Designing a nanobody against a HicB-like antitoxin

The target is a HicB-like antitoxin domain-containing protein from Hyphomicrobiales, and the sequence used may be one domain of the full protein. The binding site spans a helical face and the neighbouring strands and loop. Every structure here is computed, and each statement about binding is a prediction drawn from a modelled interface, with nothing measured.

Target sequence: MKHFVGIVEKEPGSLWSIWFPDCPGCTTAAEDFETAVGQAKDALRLWVDAAADDGGAVILPRTLDQLRTDPAVLEALAQGHAAILVPLIQESGRSVRANISLDAGLLQSIDMAAKARGLTRSAFLASAAREKILAEV

Starting nanobody: EVQLVESGGGLVQPGGSLRLSCTASGMNIRKVTSGWYRQAPGNQRELAATINVLGTTKYADSVKGRFTISRDKNTVYLQMNSLKPEDTAVYYCHLELPLSPTTRDEYWGQGTQVTVSS

Here is the predicted structure of the unmutated complex.
């Protein structure tokens, strides 16, 4: 799973603001921190989806160590602003039908493993895919 | 290079409708905050409507309920209904690209004239 560094800014008399050095233009602002973080997760997802529609290169987020050499990030950190890791989560919350082809023996093993866990085939596959996506090797 | 081209302005009678379009080249509209500003003769340029990356819209009180902002990949639209003489102005497309706490790029179109008169 990809994580993007978000810079959190809070000035006296202003909203909580989060922007992403690796996603130019992807910003949010809200009255409280938790709302700002939640909006940042949604904004990141929408921004990355839009970038993918451009047919451009895959967005590879820089680590904080790498970003420490970026002048905009250095300025923000020097002002006492915070850096957070924001996971890229691309789930719509709705199911869509998909057709896949799998080895028959593997599918049989998947169904057995799902049943052993009290899951449907779809629920097992979704869980396994999420775990694989979140496992950063 | 980012370039913005507005179209859809013109002369309309009070109560009429117009749809403004702003086509961006060199930038995906969905990756930035975009909007429309307007400037009547002798006045300062003022916000009419914006739409951010989340799709959240913001409208000036004077146009709320009559104007609708929307967008696709490279075009931002302003649907203007129930037009009034006070809506007469040059309408400018605007994109905002924040780059740091102190630096942002802004892009403006050339403007399109909207005239509402009987």
């Amino acid at each position: 799973m990809k994580h993007f560094v978000g810079i959190v800014e809070k000035e006296p008399g202003s909203l909580w603001s989060i922007w992403f050095p690796d996603c130019p233009g992807c910003t949010t602002a809200a009255e409280d921190f938790e709302t700002a973080v939640g909006q940042a997760k949604d904004a990141l997802r929408l921004w990355v989806d839009a970038a993918a529609d451009d047919g451009g290169a895959v967005i590879l987020p820089r680590t904080l160590d790498q970003l420490r050499t970026d002048p905009a990030v250095l300025e923000a950190l020097a002002q006492g602003h915070a850096a957070i890791l924001v996971p890229l989560i691309q789930e719509s919350g709705r199911s869509v039908r998909a057709n896949i082809s799998l080895d028959a023996g593997l599918l049989q093993s998947i169904d057995m493993a799902a049943k052993a866990r009290g899951l449907t085939r779809s629920a097992f596959l979704a869980s396994a895919a999420r775990e694989k996506i979140l496992a950063e090797v | 290079e980012v370039q913005l081209v507005e179209s859809g302005g013109g002369l309309v009678q009070p109560g009429g409708s117009l749809r403004l379009s702003c086509t961006a080249s060199g930038m995906n509209i969905r990756k930035v905050t975009s909007g429309w500003y307007r400037q009547a003769p002798g006045n300062q340029r003022e916000l009419a409507a914006t739409i951010n990356v989340l799709g959240t819209t913001k409208y000036a009180d004077s146009v709320k309920g009559r104007f609708t902002i929307s967008r696709d990949k490279n075009t931002v639209y302003l649907q203007m209904n129930s037009l009034k003489p006070e809506d007469t102005a040059v309408y400018y497309c605007h994109l905002e690209l924040p780059l740091s706490p102190t630096t942002r790029d802004e892009y403006w179109g050339q403007g399109t004239q909207v005239t509402v008169s009987s």

Residues are numbered sequentially along each chain, without an antibody numbering scheme. On the helical face, the binder's CDR1 meets target Trp47, Ala50, Ala51, Asp53 and Asp54, with framework Lys73 also reaching the aspartates. CDR2 lies against target Gln39, Asp42, Ala43 and Trp47. CDR3 covers target Pro24 in the loop and Glu9, Trp19 and Thr27 in the strands, and extends to Ala72, Glu75 and Ala76. Each design is made from the best one so far, called the parent, and compared with it. Mutations are always in the binder.

The first design combines Leu54 to Tyr, Leu99 to Phe and Thr102 to Val. Its predicted hold on the target is looser than the parent's. In the parent, Leu54 rests against target Gln39, Asp42 and Ala43, Leu99 only grazes the target, and Thr102 hydrogen bonds to target Glu75. The mutations add aromatic bulk and remove the threonine hydroxyl. The variant cannot be placed reliably, so their effects cannot be separated, and none is kept.

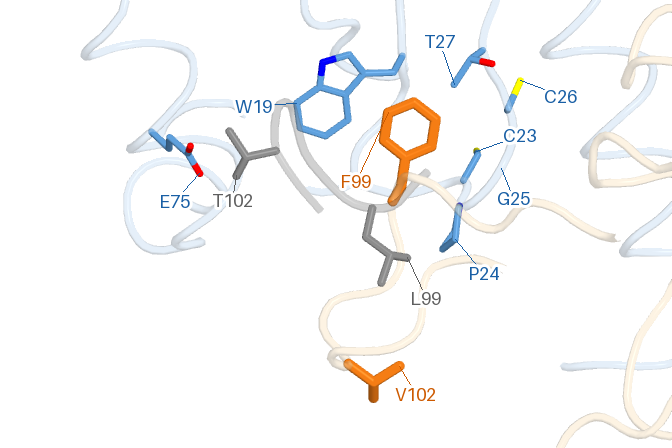
Leu99 to Phe and Thr102 to Val, laid onto the parent's pose near target Trp19, Pro24 and Glu75, with old side chains gray, new ones orange and target residues blue. These views use one predicted model apiece and draw its polar contacts as dashes; the discussion ignores those that don't recur across predictions.

Next is Asn28 to Val, in CDR1. The predicted call is a large drop in binding, and the mutation is discarded. The binder's asparagine hydrogen bonds to target Asp54 and to the backbone of target Ala50. Valine is similar in size but its side chain can make neither bond, which probably explains why the model no longer settles on a binding position.

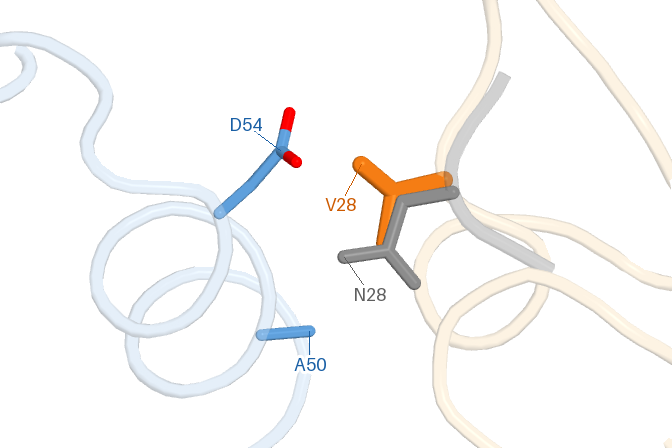
Asn28 to Val beside target Ala50 and Asp54.

Per the model, Arg30 to Trp probably impairs recognition of the target, so the parent stays. The binder's arginine forms a salt bridge with target Asp53. Tryptophan replaces a flexible, charged chain with a rigid, neutral ring system that may be awkward beside this acidic patch. There is no dependable model of the complex to confirm that.

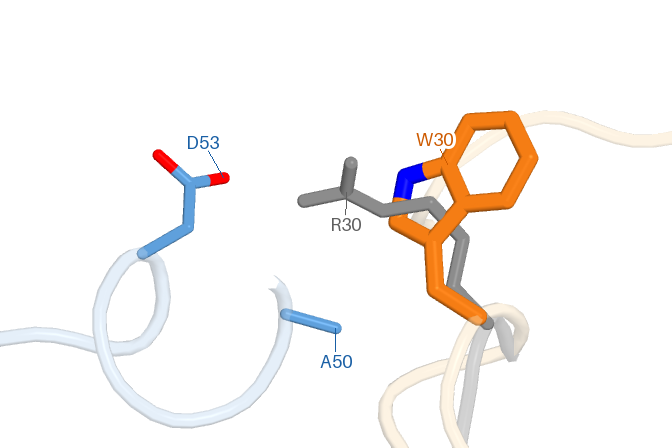
Arg30 to Trp near target Ala50 and Asp53.

With Lys31 to Tyr, Pro98 to Gln and Pro101 to Tyr introduced, predicted affinity falls sharply. The binder's Lys31 lies across target Trp47, Ala50 and Ala51 and pairs its charge with Asp54, a pairing tyrosine cannot make. In CDR3, Pro98 touches target Thr27 and Pro101 sits against Glu9, Trp19 and Ala76, and replacing them could also reshape that loop. The variant's placement is uncertain, no single mutation can be blamed, and all are dropped.

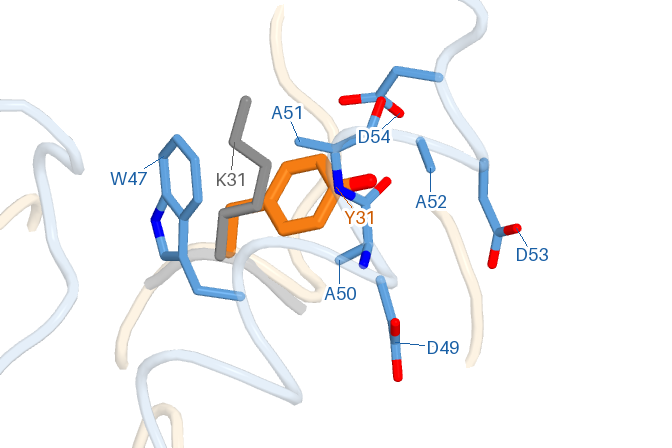
Lys31 to Tyr, laid onto the parent's pose among target Trp47, Ala50, Ala51 and Asp54.

Another design carries Arg30 to His, Leu97 to Ser and Ser100 to Asp. Against the parent, its modelled hold is much looser, and it is set aside. Histidine is shorter than arginine and mostly neutral, serine offers little to replace leucine's contact with target Pro24, and aspartate puts a charge where Ser100 touched target Ala72. Any of these could matter, and no trustworthy binding position emerges to distinguish them.

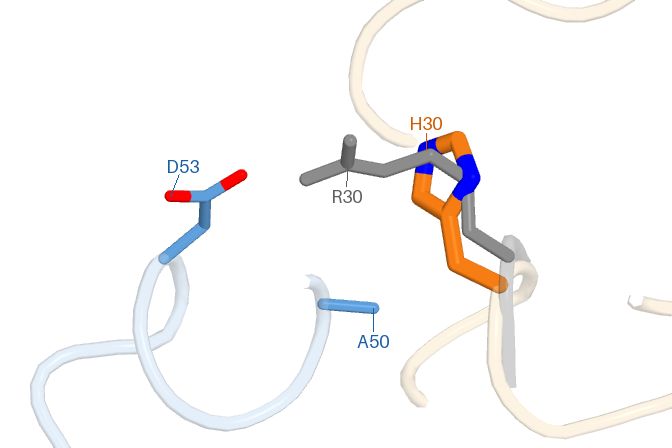
Arg30 to His, laid onto the parent's pose by target Ala50 and Asp53.

For Arg30 to Lys, the predicted call is enhanced binding, and this design becomes the parent. The salt bridge to target Asp53 disappears, and the lysine only brushes target Ala50, so the contacts do not explain the gain. They do suggest that the bridge is dispensable. A flexible, positive side chain may simply suit this acidic neighbourhood better than the rings tried earlier.

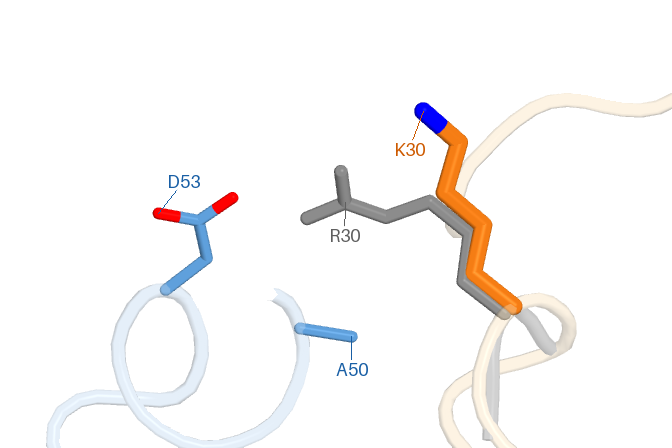
Arg30 to Lys near target Ala50 and Asp53.

According to the model, Asn28 to Gln with Leu97 to Ala and Pro98 to Ala probably impairs recognition severely. Glutamine keeps the amide but holds it one carbon farther out, possibly misaligning the hydrogen bonds to target Ala50 and Asp54. The alanines offer less surface to target Pro24 and Thr27. With the mutations made together and the complex poorly defined, the cause remains open. The parent is unchanged.

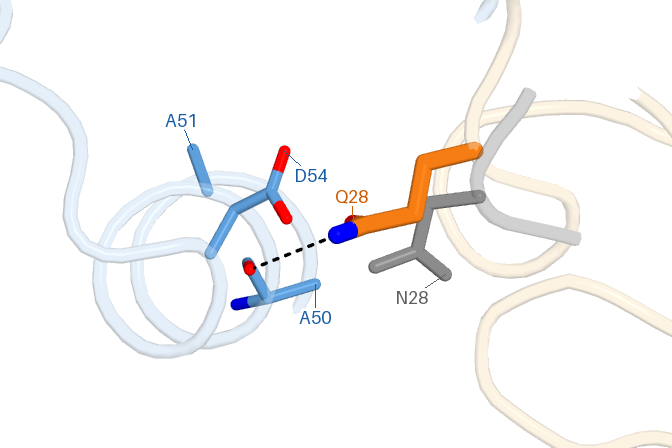
Asn28 to Gln beside target Ala50, Ala51 and Asp54.

With Val53 to Ile introduced in CDR2, predicted affinity holds about steady. Both side chains lie against target Trp47, and elsewhere the binder's Pro98 picks up a contact with target Gly25. The site seems to accept one more carbon on a branched hydrophobic side chain without rewarding it. Valine is retained.

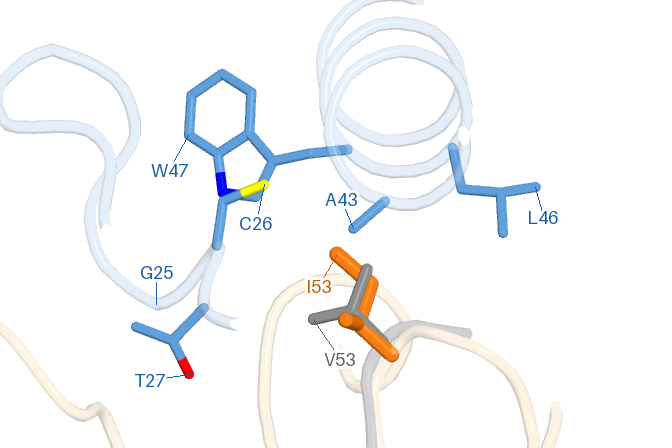
Val53 to Ile near target Ala43, Leu46 and Trp47.

Pro98 to Arg and Ser100 to Thr together give a firmer predicted hold, and both are carried forward. Arg98 keeps the contact with target Thr27 and adds a backbone-to-backbone hydrogen bond with Gly25. Unlike proline, arginine has a backbone NH and allows more conformations, so its backbone may matter more than its charge. Thr100 rests on target Trp19, whereas the serine touched Ala72.

Nearby, the binder's Leu99 now settles against target Pro24 and its Pro101 reaches Ser17, while its Lys73 loses a salt bridge to target Asp54. CDR3 appears to seat more closely on the strands and loop, though neither mutation can be credited alone.

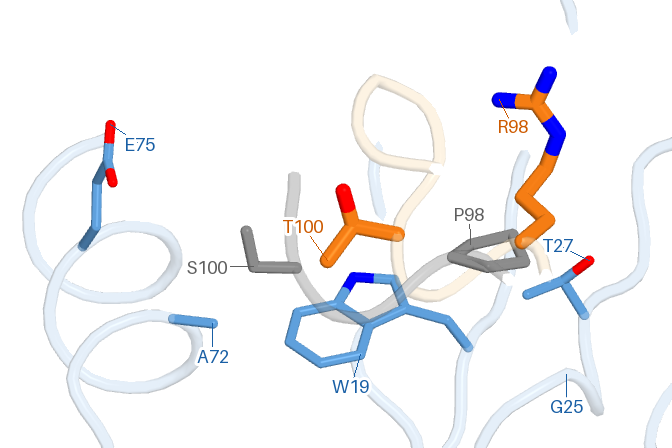
Pro98 to Arg and Ser100 to Thr, with target Trp19, Gly25, Thr27 and Ala72.

The next design has Ile29 to Ala, Thr33 to Ile and Leu97 to Met. The predicted call is improved binding, and it becomes the parent. Binder positions 29 and 33 make no lasting contact with the target before or after, and Met97 lies against target Pro24 as the leucine did. The binder's Arg98 trades its Gly25 bond and its Thr27 packing for a backbone hydrogen bond to Thr27. The mutations may adjust how the loops sit, but the contacts give no clear reason for the gain.

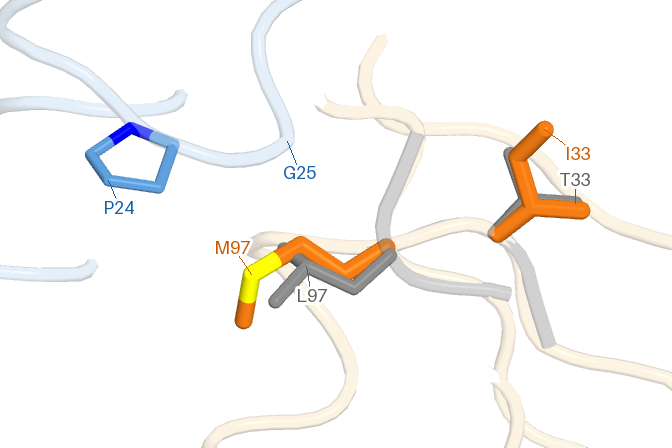
Leu97 to Met and Thr33 to Ile, with target Pro24 and Gly25.

Per the model, Leu99 to Pro probably weakens recognition a great deal, and it is not kept. The binder's leucine lies against target Pro24, while the new proline makes only glancing contact with target Trp19 and Gly25. The likely costs are the lost hydrophobic contact and a backbone constraint right next to Arg98.

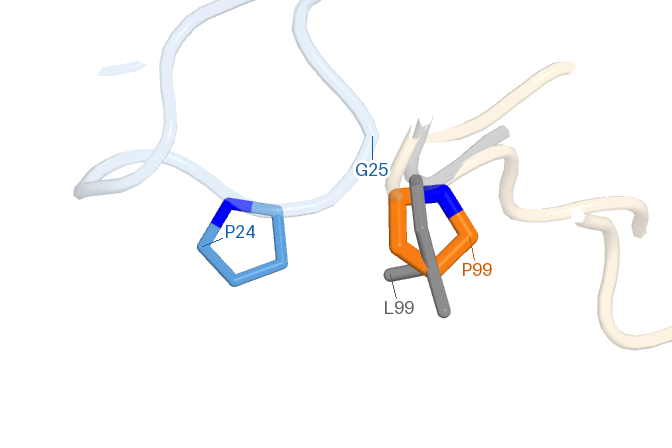
Leu99 to Pro beside target Pro24 and Gly25.

With Lys31 to Tyr, Leu54 to His and Leu99 to Val introduced, computed affinity falls steeply and the parent stands. Tyrosine again removes the charge that pairs with target Asp54. Histidine brings a polar ring to the leucine's place by target Ala43, and valine has less reach toward target Pro24. The model finds no convincing arrangement, so the share due to each mutation is unknown.

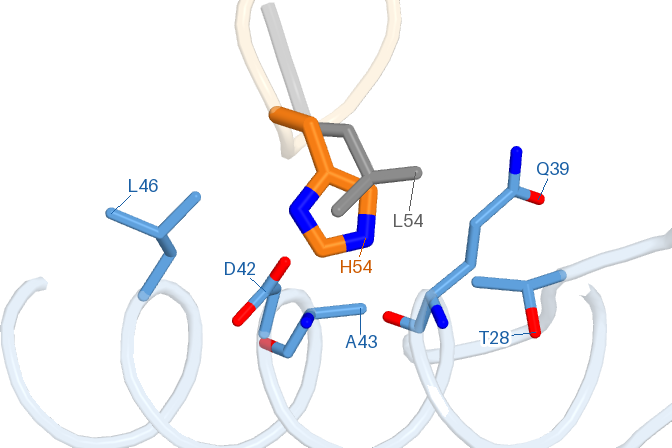
Leu54 to His, laid onto the parent's pose near target Gln39, Asp42 and Ala43.

Lys58 to Glu, in CDR2, leaves the predicted hold about as firm as the parent's. Neither side chain stays in contact with the target, which probably explains why even a charge reversal has so little effect. Lysine remains.

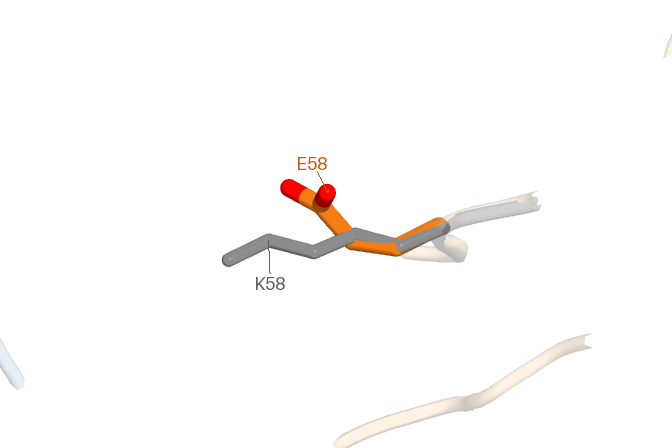
Lys58 to Glu, with no target residue close enough to be drawn.

For Thr100 to Val with Pro101 to His, the predicted call is greatly reduced binding, and both are dropped. Val100 touches target Ala72 in place of Trp19. His101 gains a hydrogen bond to target Glu9 but gives up the proline's contacts with Ser17 and Trp19, and the binder's Arg98 loses its bond to Thr27. The pair seems to shift CDR3 off the tryptophan, a loss the new hydrogen bond does not repay.

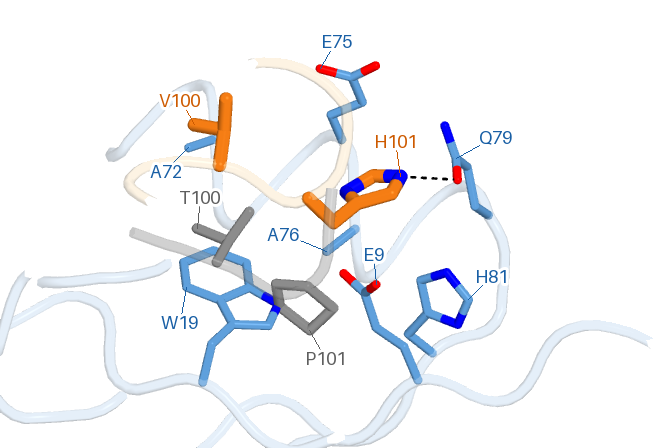
Pro101 to His and Thr100 to Val, with the old binder laid onto the new pose near target Glu9, Trp19 and Ala72.

The model suggests that Val53 to Met, Thr100 to Phe and Pro101 to Thr together probably do severe harm to recognition. In this parent, Val53 fits against target Ala43 and Trp47, while Thr100 and Pro101 both rest on target Trp19. Longer or bulkier side chains may crowd these spots, and losing the proline may loosen the loop. The variant has no reliable placement to test those ideas against, and it is discarded.

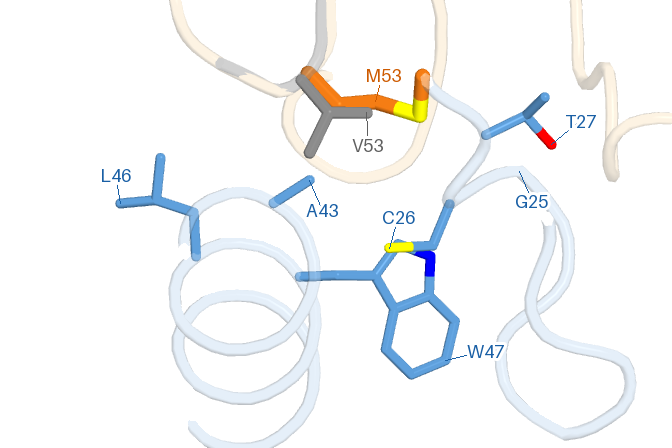
Val53 to Met, laid onto the parent's pose near target Ala43, Leu46 and Trp47.

With Leu54 to Phe introduced, predicted affinity falls far below the parent's, so leucine stays. The ring keeps contact with target Asp42 and Ala43, leaves Gln39, and reaches Thr28 and Leu46. Meanwhile the binder's Val53 comes away from target Ala43 and Trp47, and its Lys31 from Ala51. The larger side chain appears to find room by lifting its neighbours off the helix, which is consistent with the poor showing of the designs containing Tyr54 or His54.

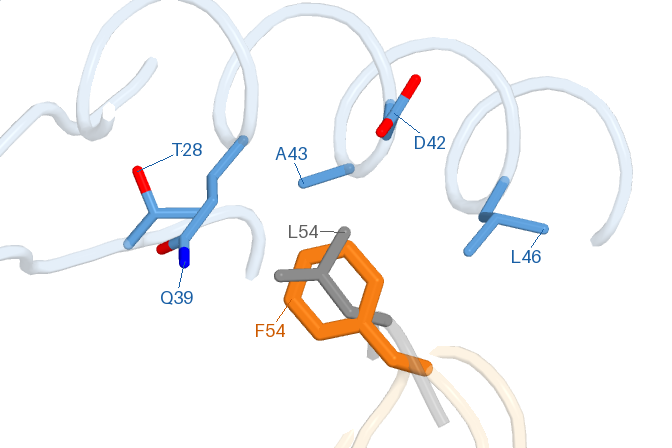
Leu54 to Phe among target Thr28, Gln39, Asp42, Ala43 and Leu46.

The best design overall carries Ile29 to Ala, Arg30 to Lys, Thr33 to Ile, Leu97 to Met, Pro98 to Arg and Ser100 to Thr. It is predicted to bind far better than the starting nanobody, although confidence in its modelled interface is only moderate.

Final nanobody: EVQLVESGGGLVQPGGSLRLSCTASGMNAKKVISGWYRQAPGNQRELAATINVLGTTKYADSVKGRFTISRDKNTVYLQMNSLKPEDTAVYYCHLEMRLTPTTRDEYWGQGTQVTVSS

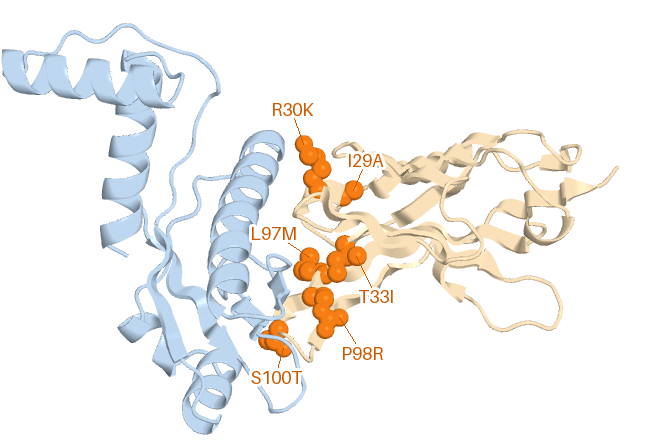
The final complex, with the target pale blue, the binder pale orange and the side chains that differ from the start shown as orange spheres.

On the helical face, the predictions favor a short amide at binder position 28, hydrogen bonding to target Ala50 and Asp54. They favor lysine at 30, and retain Lys31 to lie across target Trp47 and pair with Asp54, though that residue is never mutated alone. Framework Lys73, left untested, bonds to the backbone of target Asp53. Around target Ala43 and Trp47, the preference is for modest aliphatic side chains, valine or isoleucine at binder position 53 and leucine at 54.

In CDR3, the predictions favor Met97 and Leu99 against target Pro24, Arg98 with a backbone hydrogen bond to target Thr27, and compact Thr100 and Pro101 on target Trp19, although most of these are tested only in combination. They disfavor valine at binder position 28, tryptophan at 30, an aromatic ring at 54 and proline at 99, along with changes that gain a contact while pulling the binder away from target Trp19 or Trp47.